# Designing a minibinder against a Bacteroidales sigma-70 factor

The binder covers a largely helical surface of the RNA polymerase sigma-70 factor from Bacteroidales, where two greasy patches lie among basic side chains. All structures and binding outcomes here are computational estimates, and none has been measured.

Target: MEKNINHKEQDLIYALKEGSHKAFDAIYKIYARRLYAYSLLFTKSHEEAKEVVQDVFIKLWMSRTKIRQEETLRSLLFIIAKNYLINSYRSKINSPVYEEFIMHKETMIVNDTEYQVEYHDFLNKFNKAMEYLPPTQRKIVTLSKIYQFSNKEIVEKLSLSEQTVKNQLSLGLKTLREKLGIAYFFYILFFVN

Starting binder: MTESDKRLLKAIEAVIKFLDSFKAGDDEETEKNLKKVKKELDKLTPEEREEFFETVYMFLASQ

Modelled complex:
Amino acid sequence: MEKNINHKEQDLIYALKEGSHKAFDAIYKIYARRLYAYSLLFTKSHEEAKEVVQDVFIKLWMSRTKIRQEETLRSLLFIIAKNYLINSYRSKINSPVYEEFIMHKETMIVNDTEYQVEYHDFLNKFNKAMEYLPPTQRKIVTLSKIYQFSNKEIVEKLSLSEQTVKNQLSLGLKTLREKLGIAYFFYILFFVN
Amino acid sequence: MTESDKRLLKAIEAVIKFLDSFKAGDDEETEKNLKKVKKELDKLTPEEREEFFETVYMFLASQ
């Protein structure tokens, strides 16, 4: 389903290309916070993130007459920001599951409908990774991470020693991290929302 | 800086700490930082949460 905001952004692009300061201010109000948050993940510095946002909008203004009408503001602004940030601040997480997650995520960020597909795919990967755990270990991980029981509560529910619960939980979480990498943590974030 | 800005930026700062500990291989710190991310996400409105997830995924896709 196409978002109706595309027509509003096209009007802003047209006015910006004509030199409208009002259009420039409107674009800033819409995107400055998002660009700041995005930049902060790279720079880990509020001051540097602020400078990046300023530089992005300066670049947008200085190149306004060269903007193609078929561009989207989101694509244009974040491409400018990415080009500035990636060579100076890029950080890689060494995980095969992370690389697979990133490729899938790029496909799903294209539109809102694919956000729901991304969620289901994460759920499937999480469930498959859980199958690598022995039954008791799987139950302990489920009670701890899905149902949020304390180790003491799990001890009572399963009639196991606290040491057994701690050991099995540690082993289960280690296996899940190895199978899922960063995707494990983002699956948890999706489920809790 | 609005209250909404503060909530979003606190959630982003929590993600930074989480990613740093994950990259360092510190499992205990990574779990602690994930709980902090969850706590900050619970404070966000649904609209702020969508903005948060979109921002983080764009960052990870840039890696």
């Amino acid at each position: 389903m196409e978002k109706n905001i595309n027509h509003k952004e096209q009007d802003l692009i047209y006015a910006l290309k004509e030199g409208s300061h009002k259009a420039f201010d409107a674009i800033y109000k819409i995107y400055a916070r998002r660009l700041y948050a995005y930049s902060l993940l790279f720079t880990k510095s509020h001051e540097e993130a602020k400078e990046v946002v300023q530089d992005v909008f300066i670049k947008l203004w200085m190149s306004r007459t060269k903007i193609r009408q078929e561009e989207t503001l989101r694509s244009l602004l974040f491409i400018i920001a990415k080009n500035y940030l990636i060579n100076s601040y890029r950080s890689k997480i060494n995980s095969p599951v992370y690389e697979e997650f990133i490729m899938h995520k790029e496909t799903m960020i294209v539109n809102d409908t694919e956000y729901q597909v991304e969620y289901h795919d994460f759920l499937n990967k999480f469930n498959k990774a859980m199958e690598y755990l022995p039954p008791t270990q799987r139950k302990i991980v489920t009670l701890s991470k899905i149902y949020q029981f304390s180790n003491k509560e799990i001890v009572e529910k399963l009639s196991l020693s606290e040491q057994t619960v701690k050991n099995q939980l540690s082993l289960g979480l280690k296996t899940l991290r190895e199978k899922l990498g960063i995707a494990y943590f983002f699956y948890i974030l999706f489920f809790v929302n | 800086m609005t209250e909404s800005d503060k909530r979003l930026l606190k959630a982003i700062e929590a993600v930074i700490k989480f990613l740093d500990s994950f990259k360092a291989g510190d499992d205990e710190e990574t779990e602690k930082n994930l709980k902090k991310v969850k706590k900050e996400l619970d404070k966000l409105t649904p609209e702020e949460r969508e903005e948060f997830f979109e921002t983080v995924y764009m960052f990870l896709a840039s890696q």

The binder has 63 residues and three helices. Helices 1 and 3 meet the patch around target A37, Y38 and L41, and all three reach the patch around target I182, F185 and L189. Each mutant is compared with the parent sequence, the best design so far. Changes always refer to the binder, and because they come in threes, their individual effects can only be inferred.

## K38→Y + Y57→G + L60→I

This mutant is predicted to diminish binding greatly. In helix 3, Y57 rests against target F101, K105, E118 and F186, whereas glycine only grazes F186. Losing the ring for a poor helix former is a plausible cost. I60 loses contact with target Y98, while the new helix 2 tyrosine hydrogen-bonds to the backbone of target I188.

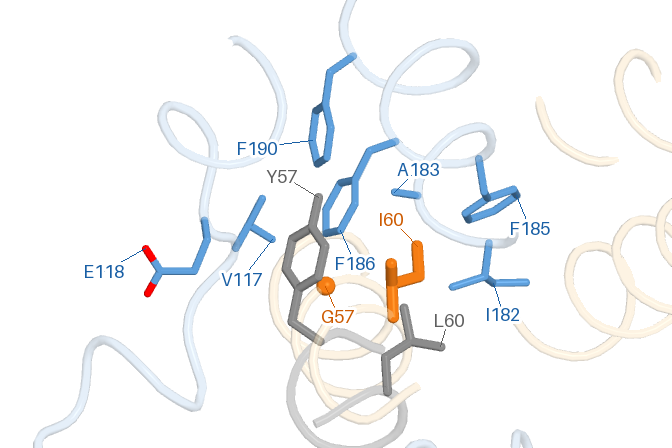
L60→I and Y57→G near target E118, I182 and F186, with old side chains gray, new ones orange and target residues blue. Here and below, any dashes link polar atoms that lie close in one sampled model; only those that persist from model to model count as bonds in the text.

## E13→P + L34→M + L60→K

A steep drop in binding is predicted, and no reliable pose emerges. Proline in helix 1 cannot reproduce E13's hydrogen bond to target H46. Lysine puts a charge where L60 meets target Y98 and F186, which probably suits those rings poorly.

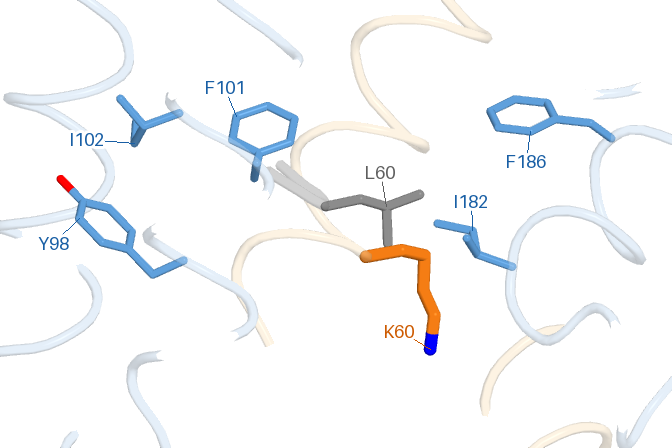
L60→K beside target Y98, F101 and F186.

## L34→I + E51→K + V56→L

Predicted binding again falls sharply, leaving the binder's placement uncertain. E51 in helix 3 forms a salt bridge with target R33, which lysine would likely repel. The other changes reshape greasy side chains: L34 faces target F185, I188 and L189, and V56 faces target F186.

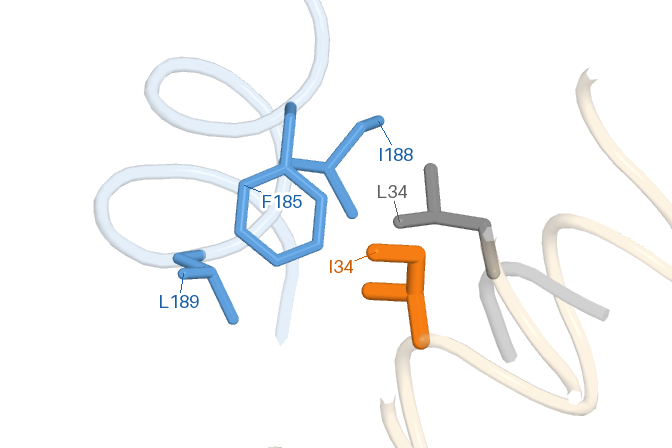
L34→I beside target F185, I188 and L189.

## L9→A + D27→P + V37→L

These changes are predicted to diminish binding. Alanine is too short to keep L9's packing against target Y36 and A37. In helix 2, proline removes D27's salt bridge to target R177, and L37 loses valine's contact with target L189 as the binder shifts.

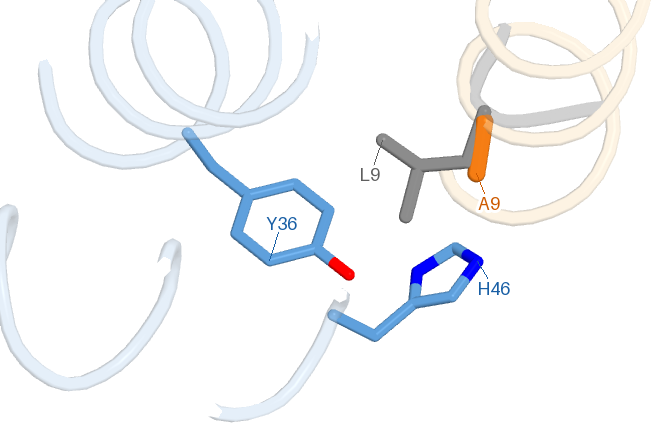
L9→A near target Y36 and H46, with the old binder overlaid on the new pose.

## F18→M + K38→M + M58→L

Binding is expected to weaken. M18 trades target I182 for F186, M38 adds target L189, and L58 keeps target Y38 and F78 while reaching I109. Binder Y57 loses target E118, but the contacts offer no clear explanation.

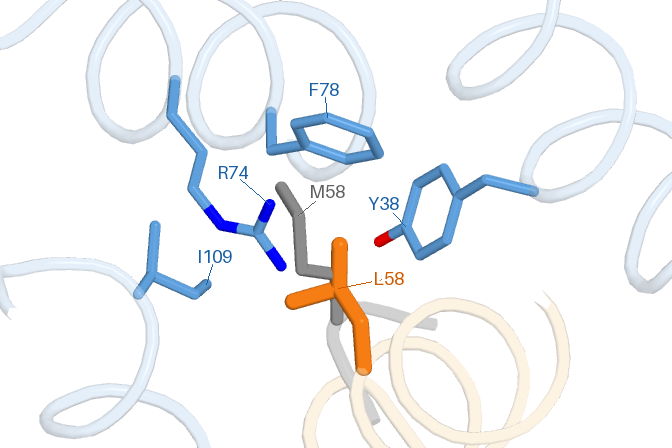
M58→L among target Y38, F78 and I109.

## M58→E + F59→Y + L60→K

This helix 3 trio is predicted to diminish binding severely, with no dependable pose. M58 lies against target Y38 and F78, and F59 against target Y38, L41 and F42. Two charges and a hydroxyl probably make this greasy stretch costly to bury.

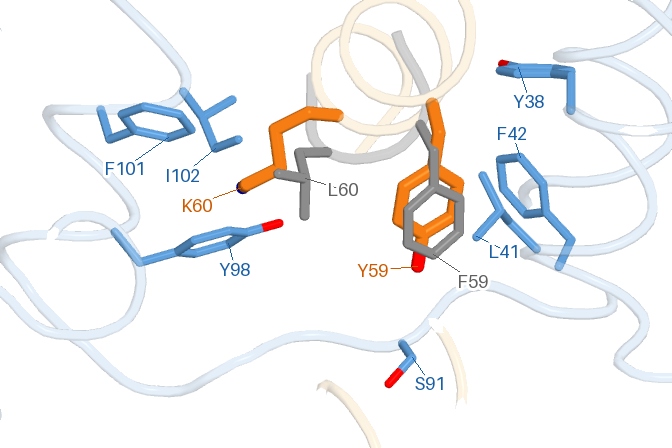
L60→K and F59→Y near target Y38, L41, F42 and Y98, with the mutant overlaid on the earlier pose.

## L8→F + F22→M + K38→Y

Together, these changes are predicted to boost binding. In a shifted pose, F8 keeps leucine's contact with target R33 and adds A37. M22 moves from target G181, I182 and F185 to F186. Where lysine touched target V192, binder Y38 lies against target R177 and Y184 and hydrogen-bonds to the F185 backbone.

Tyrosine can both pack and donate a hydrogen bond, which may suit this site, although it also appears in the first, unsuccessful mutant. All three changes enter the parent sequence.

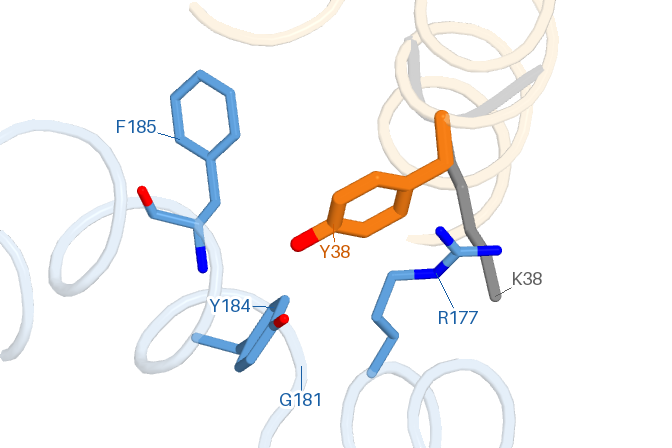
K38→Y beside target R177, Y184 and F185, with the old binder overlaid on the new pose.

## K23→S + Y57→E + S62→F

The prediction is diminished binding. Serine removes a lysine close to the like charge of target K44, but E57 gives up tyrosine's packing against target K105, L189 and F190, moving to Y184 and I188. Phenylalanine cannot make S62's hydrogen bond to target Y38. Either loss may outweigh the electrostatic relief.

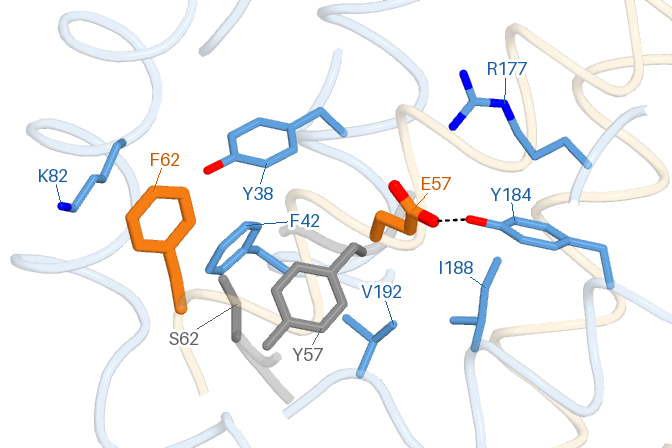
Y57→E and S62→F near target Y38, K82, Y184 and I188.

## D5→E + I12→L + E54→F

A large loss of binding is predicted, and no pose can be trusted. D5 pairs with target R33, I12 fits against target A37 and L41, and E54 only brushes target R74. Even the conservative swaps might upset a close fit, though the new ring could equally be responsible.

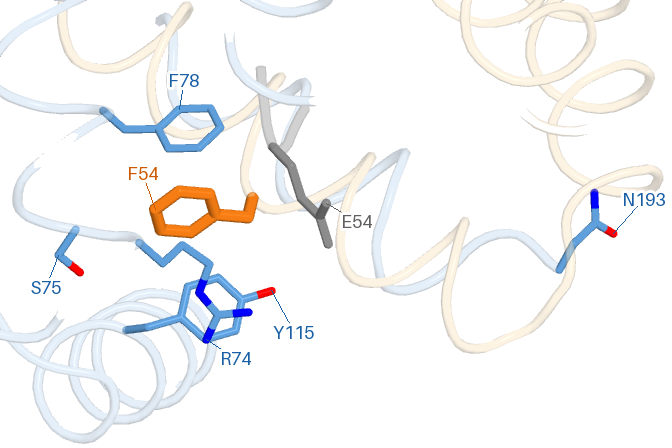
E54→F near target R74, S75 and F78.

## L34→A + E51→D + S62→N

This combination is predicted to diminish binding markedly. The pose shifts, and alanine touches only target I188 where L34 covered G181, I182 and F185. N62 hydrogen-bonds to target K82 instead of Y38. D51 bridges both target R33 and R34, apparently too little to compensate.

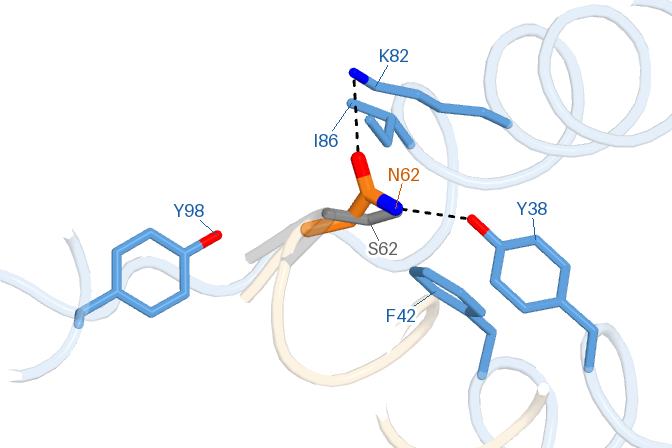
S62→N near target Y38 and K82, with the old binder overlaid on the new pose.

## E13→D + L19→R + Y38→W

Modelled binding declines. D13 keeps the hydrogen bond to target H46 but loses the packing, and position 19 leaves target I93 for L189 and V192. Tryptophan loses tyrosine's bond to the target F185 backbone and settles against target Q116, V117 and F186, suggesting that a bigger ring is no substitute.

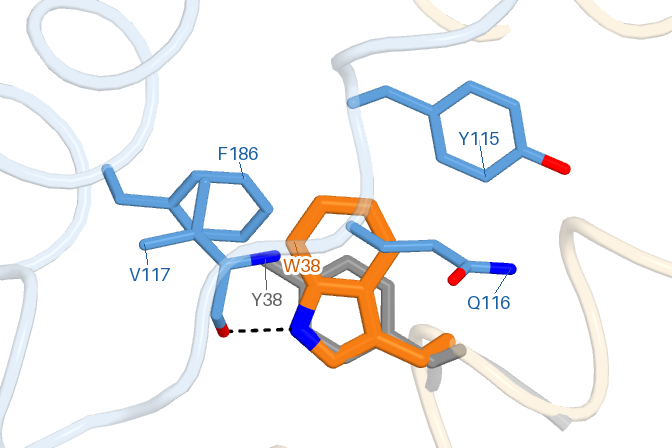
Y38→W beside target Q116, V117 and F186, with the old binder overlaid on the new pose.

## I12→N + E13→S + L60→V

Much weaker binding is predicted. Asparagine hydrogen-bonds to the target A37 backbone, but places a polar amide on the greasy spot that I12 covered. Serine no longer reaches target H46, and position 60 moves from target Y98 to F186.

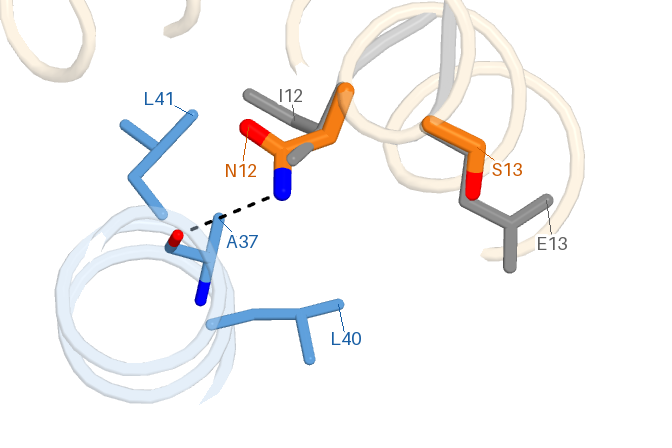
I12→N and E13→S near target A37, L40 and L41, with the old binder overlaid on the new pose.

## S4→E + I12→M + S62→E

These changes are predicted to diminish binding substantially. E4 loses serine's hydrogen bonds to target R33, and E62 exchanges the bond to target Y38 for a salt bridge with K82. M12 still touches target A37 and L41, perhaps with a poorer fit. Adding acids beside basic residues is apparently not enough.

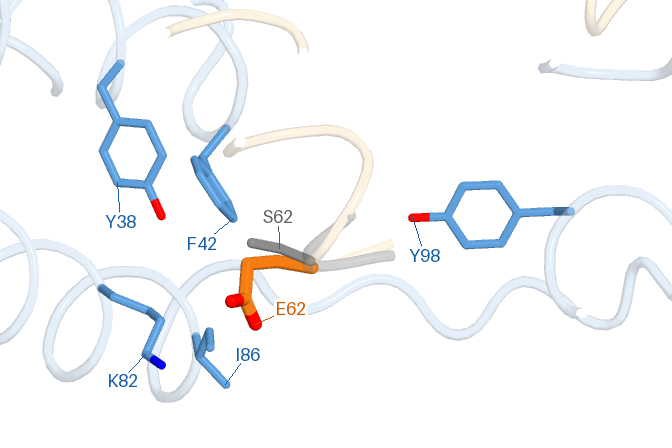
S62→E near target Y38, K82 and I86, with the old binder overlaid on the new pose.

## L9→V + F18→W + F53→Y

Predicted binding is essentially unchanged. V9 keeps target Y36 but loses A37, while W18 adds target F186. Y53 retains target F185, I188 and L189 and adds V192 and N193. Gains and losses may cancel, and the parent sequence stays.

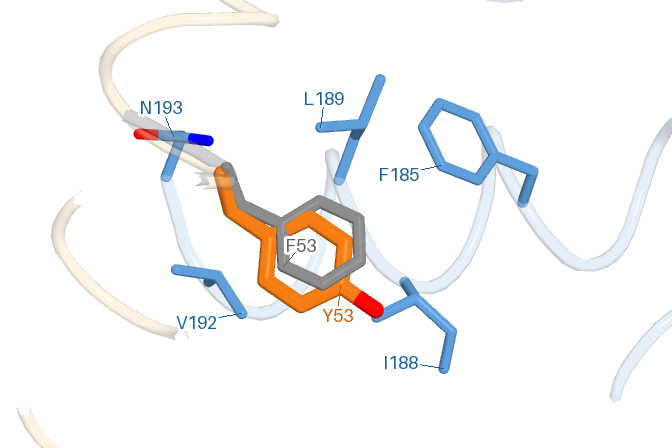
F53→Y among target F185, I188, L189, V192 and N193.

## Y38→F + F59→Y + S62→L

This mutant is predicted to diminish binding. Y59 keeps the same neighbours as phenylalanine, but the other changes each remove a hydroxyl. F38 loses the bond to the target F185 backbone, and L62 loses the bond to target Y38. Those bonds may help hold the pose, which shifts here.

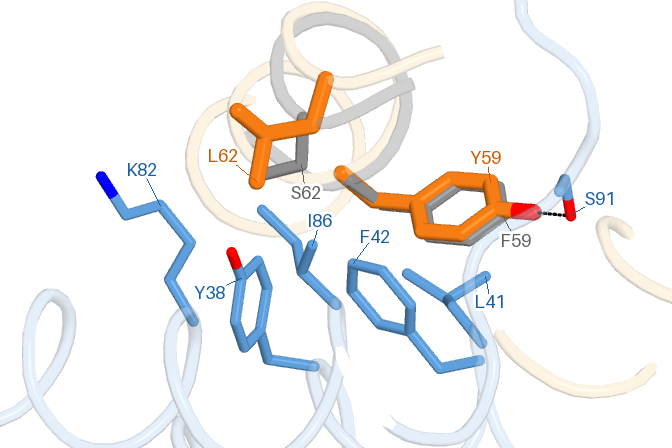
S62→L and F59→Y near target Y38, L41, F42 and K82, with the old binder overlaid on the new pose.

## K17→P + T55→V + L60→I

This set is predicted to boost binding. Valine replaces threonine's hydroxyl with a methyl, keeping target A37 and Y38 and adding R34, plausibly a better match for a greasy site. I60 leaves target Y98 and only skims F186 and L189. Position 17 has no lasting target contact before or after, so proline's role is unexplained. All three changes are carried forward.

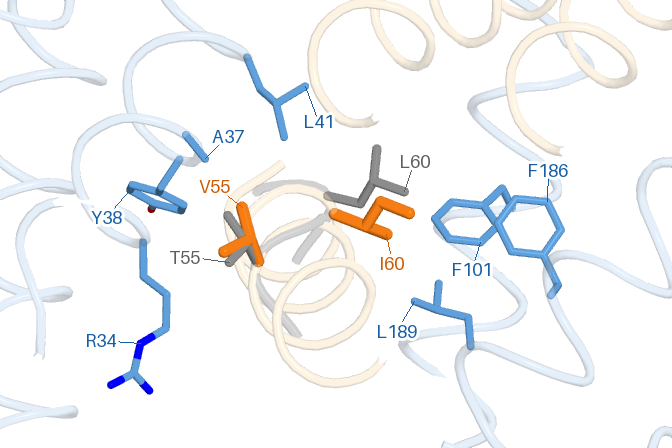
T55→V and L60→I near target R34, A37, Y38, F186 and L189.

## The resulting design

The last mutant is the best overall, with a confidently modelled interface and far better predicted binding than the start. It carries L8→F + K17→P + F22→M + K38→Y + T55→V + L60→I.

Final binder: MTESDKRFLKAIEAVIPFLDSMKAGDDEETEKNLKKVYKELDKLTPEEREEFFEVVYMFIASQ

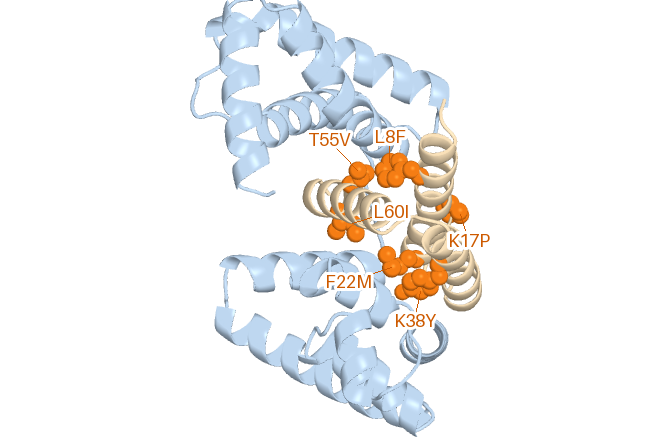
The final complex, with the target pale blue, the binder pale orange and side chains that differ from the start as orange spheres.

## What this target wants from a binder

The predictions favor nonpolar cover on both patches. Binder F8, I12, V55, M58 and F59 serve the one around target A37, Y38 and L41. Binder F18, M22, L34, F53, V56 and Y57 serve the one around target F185 and L189, where larger rings at 18 and 53 appear tolerated.

Around these, the predictions favor precisely placed polar groups: binder S4, D5 and E51 at target R33, binder E13 at target H46, binder S62 at target Y38, and binder Y38 at the target F185 backbone.

They disfavor replacing binder I12, E13, L34 or S62, putting charges at 57, 58 or 60, and adding a hydroxyl at 59. Every mutant with such a change fares worse, though always alongside other changes.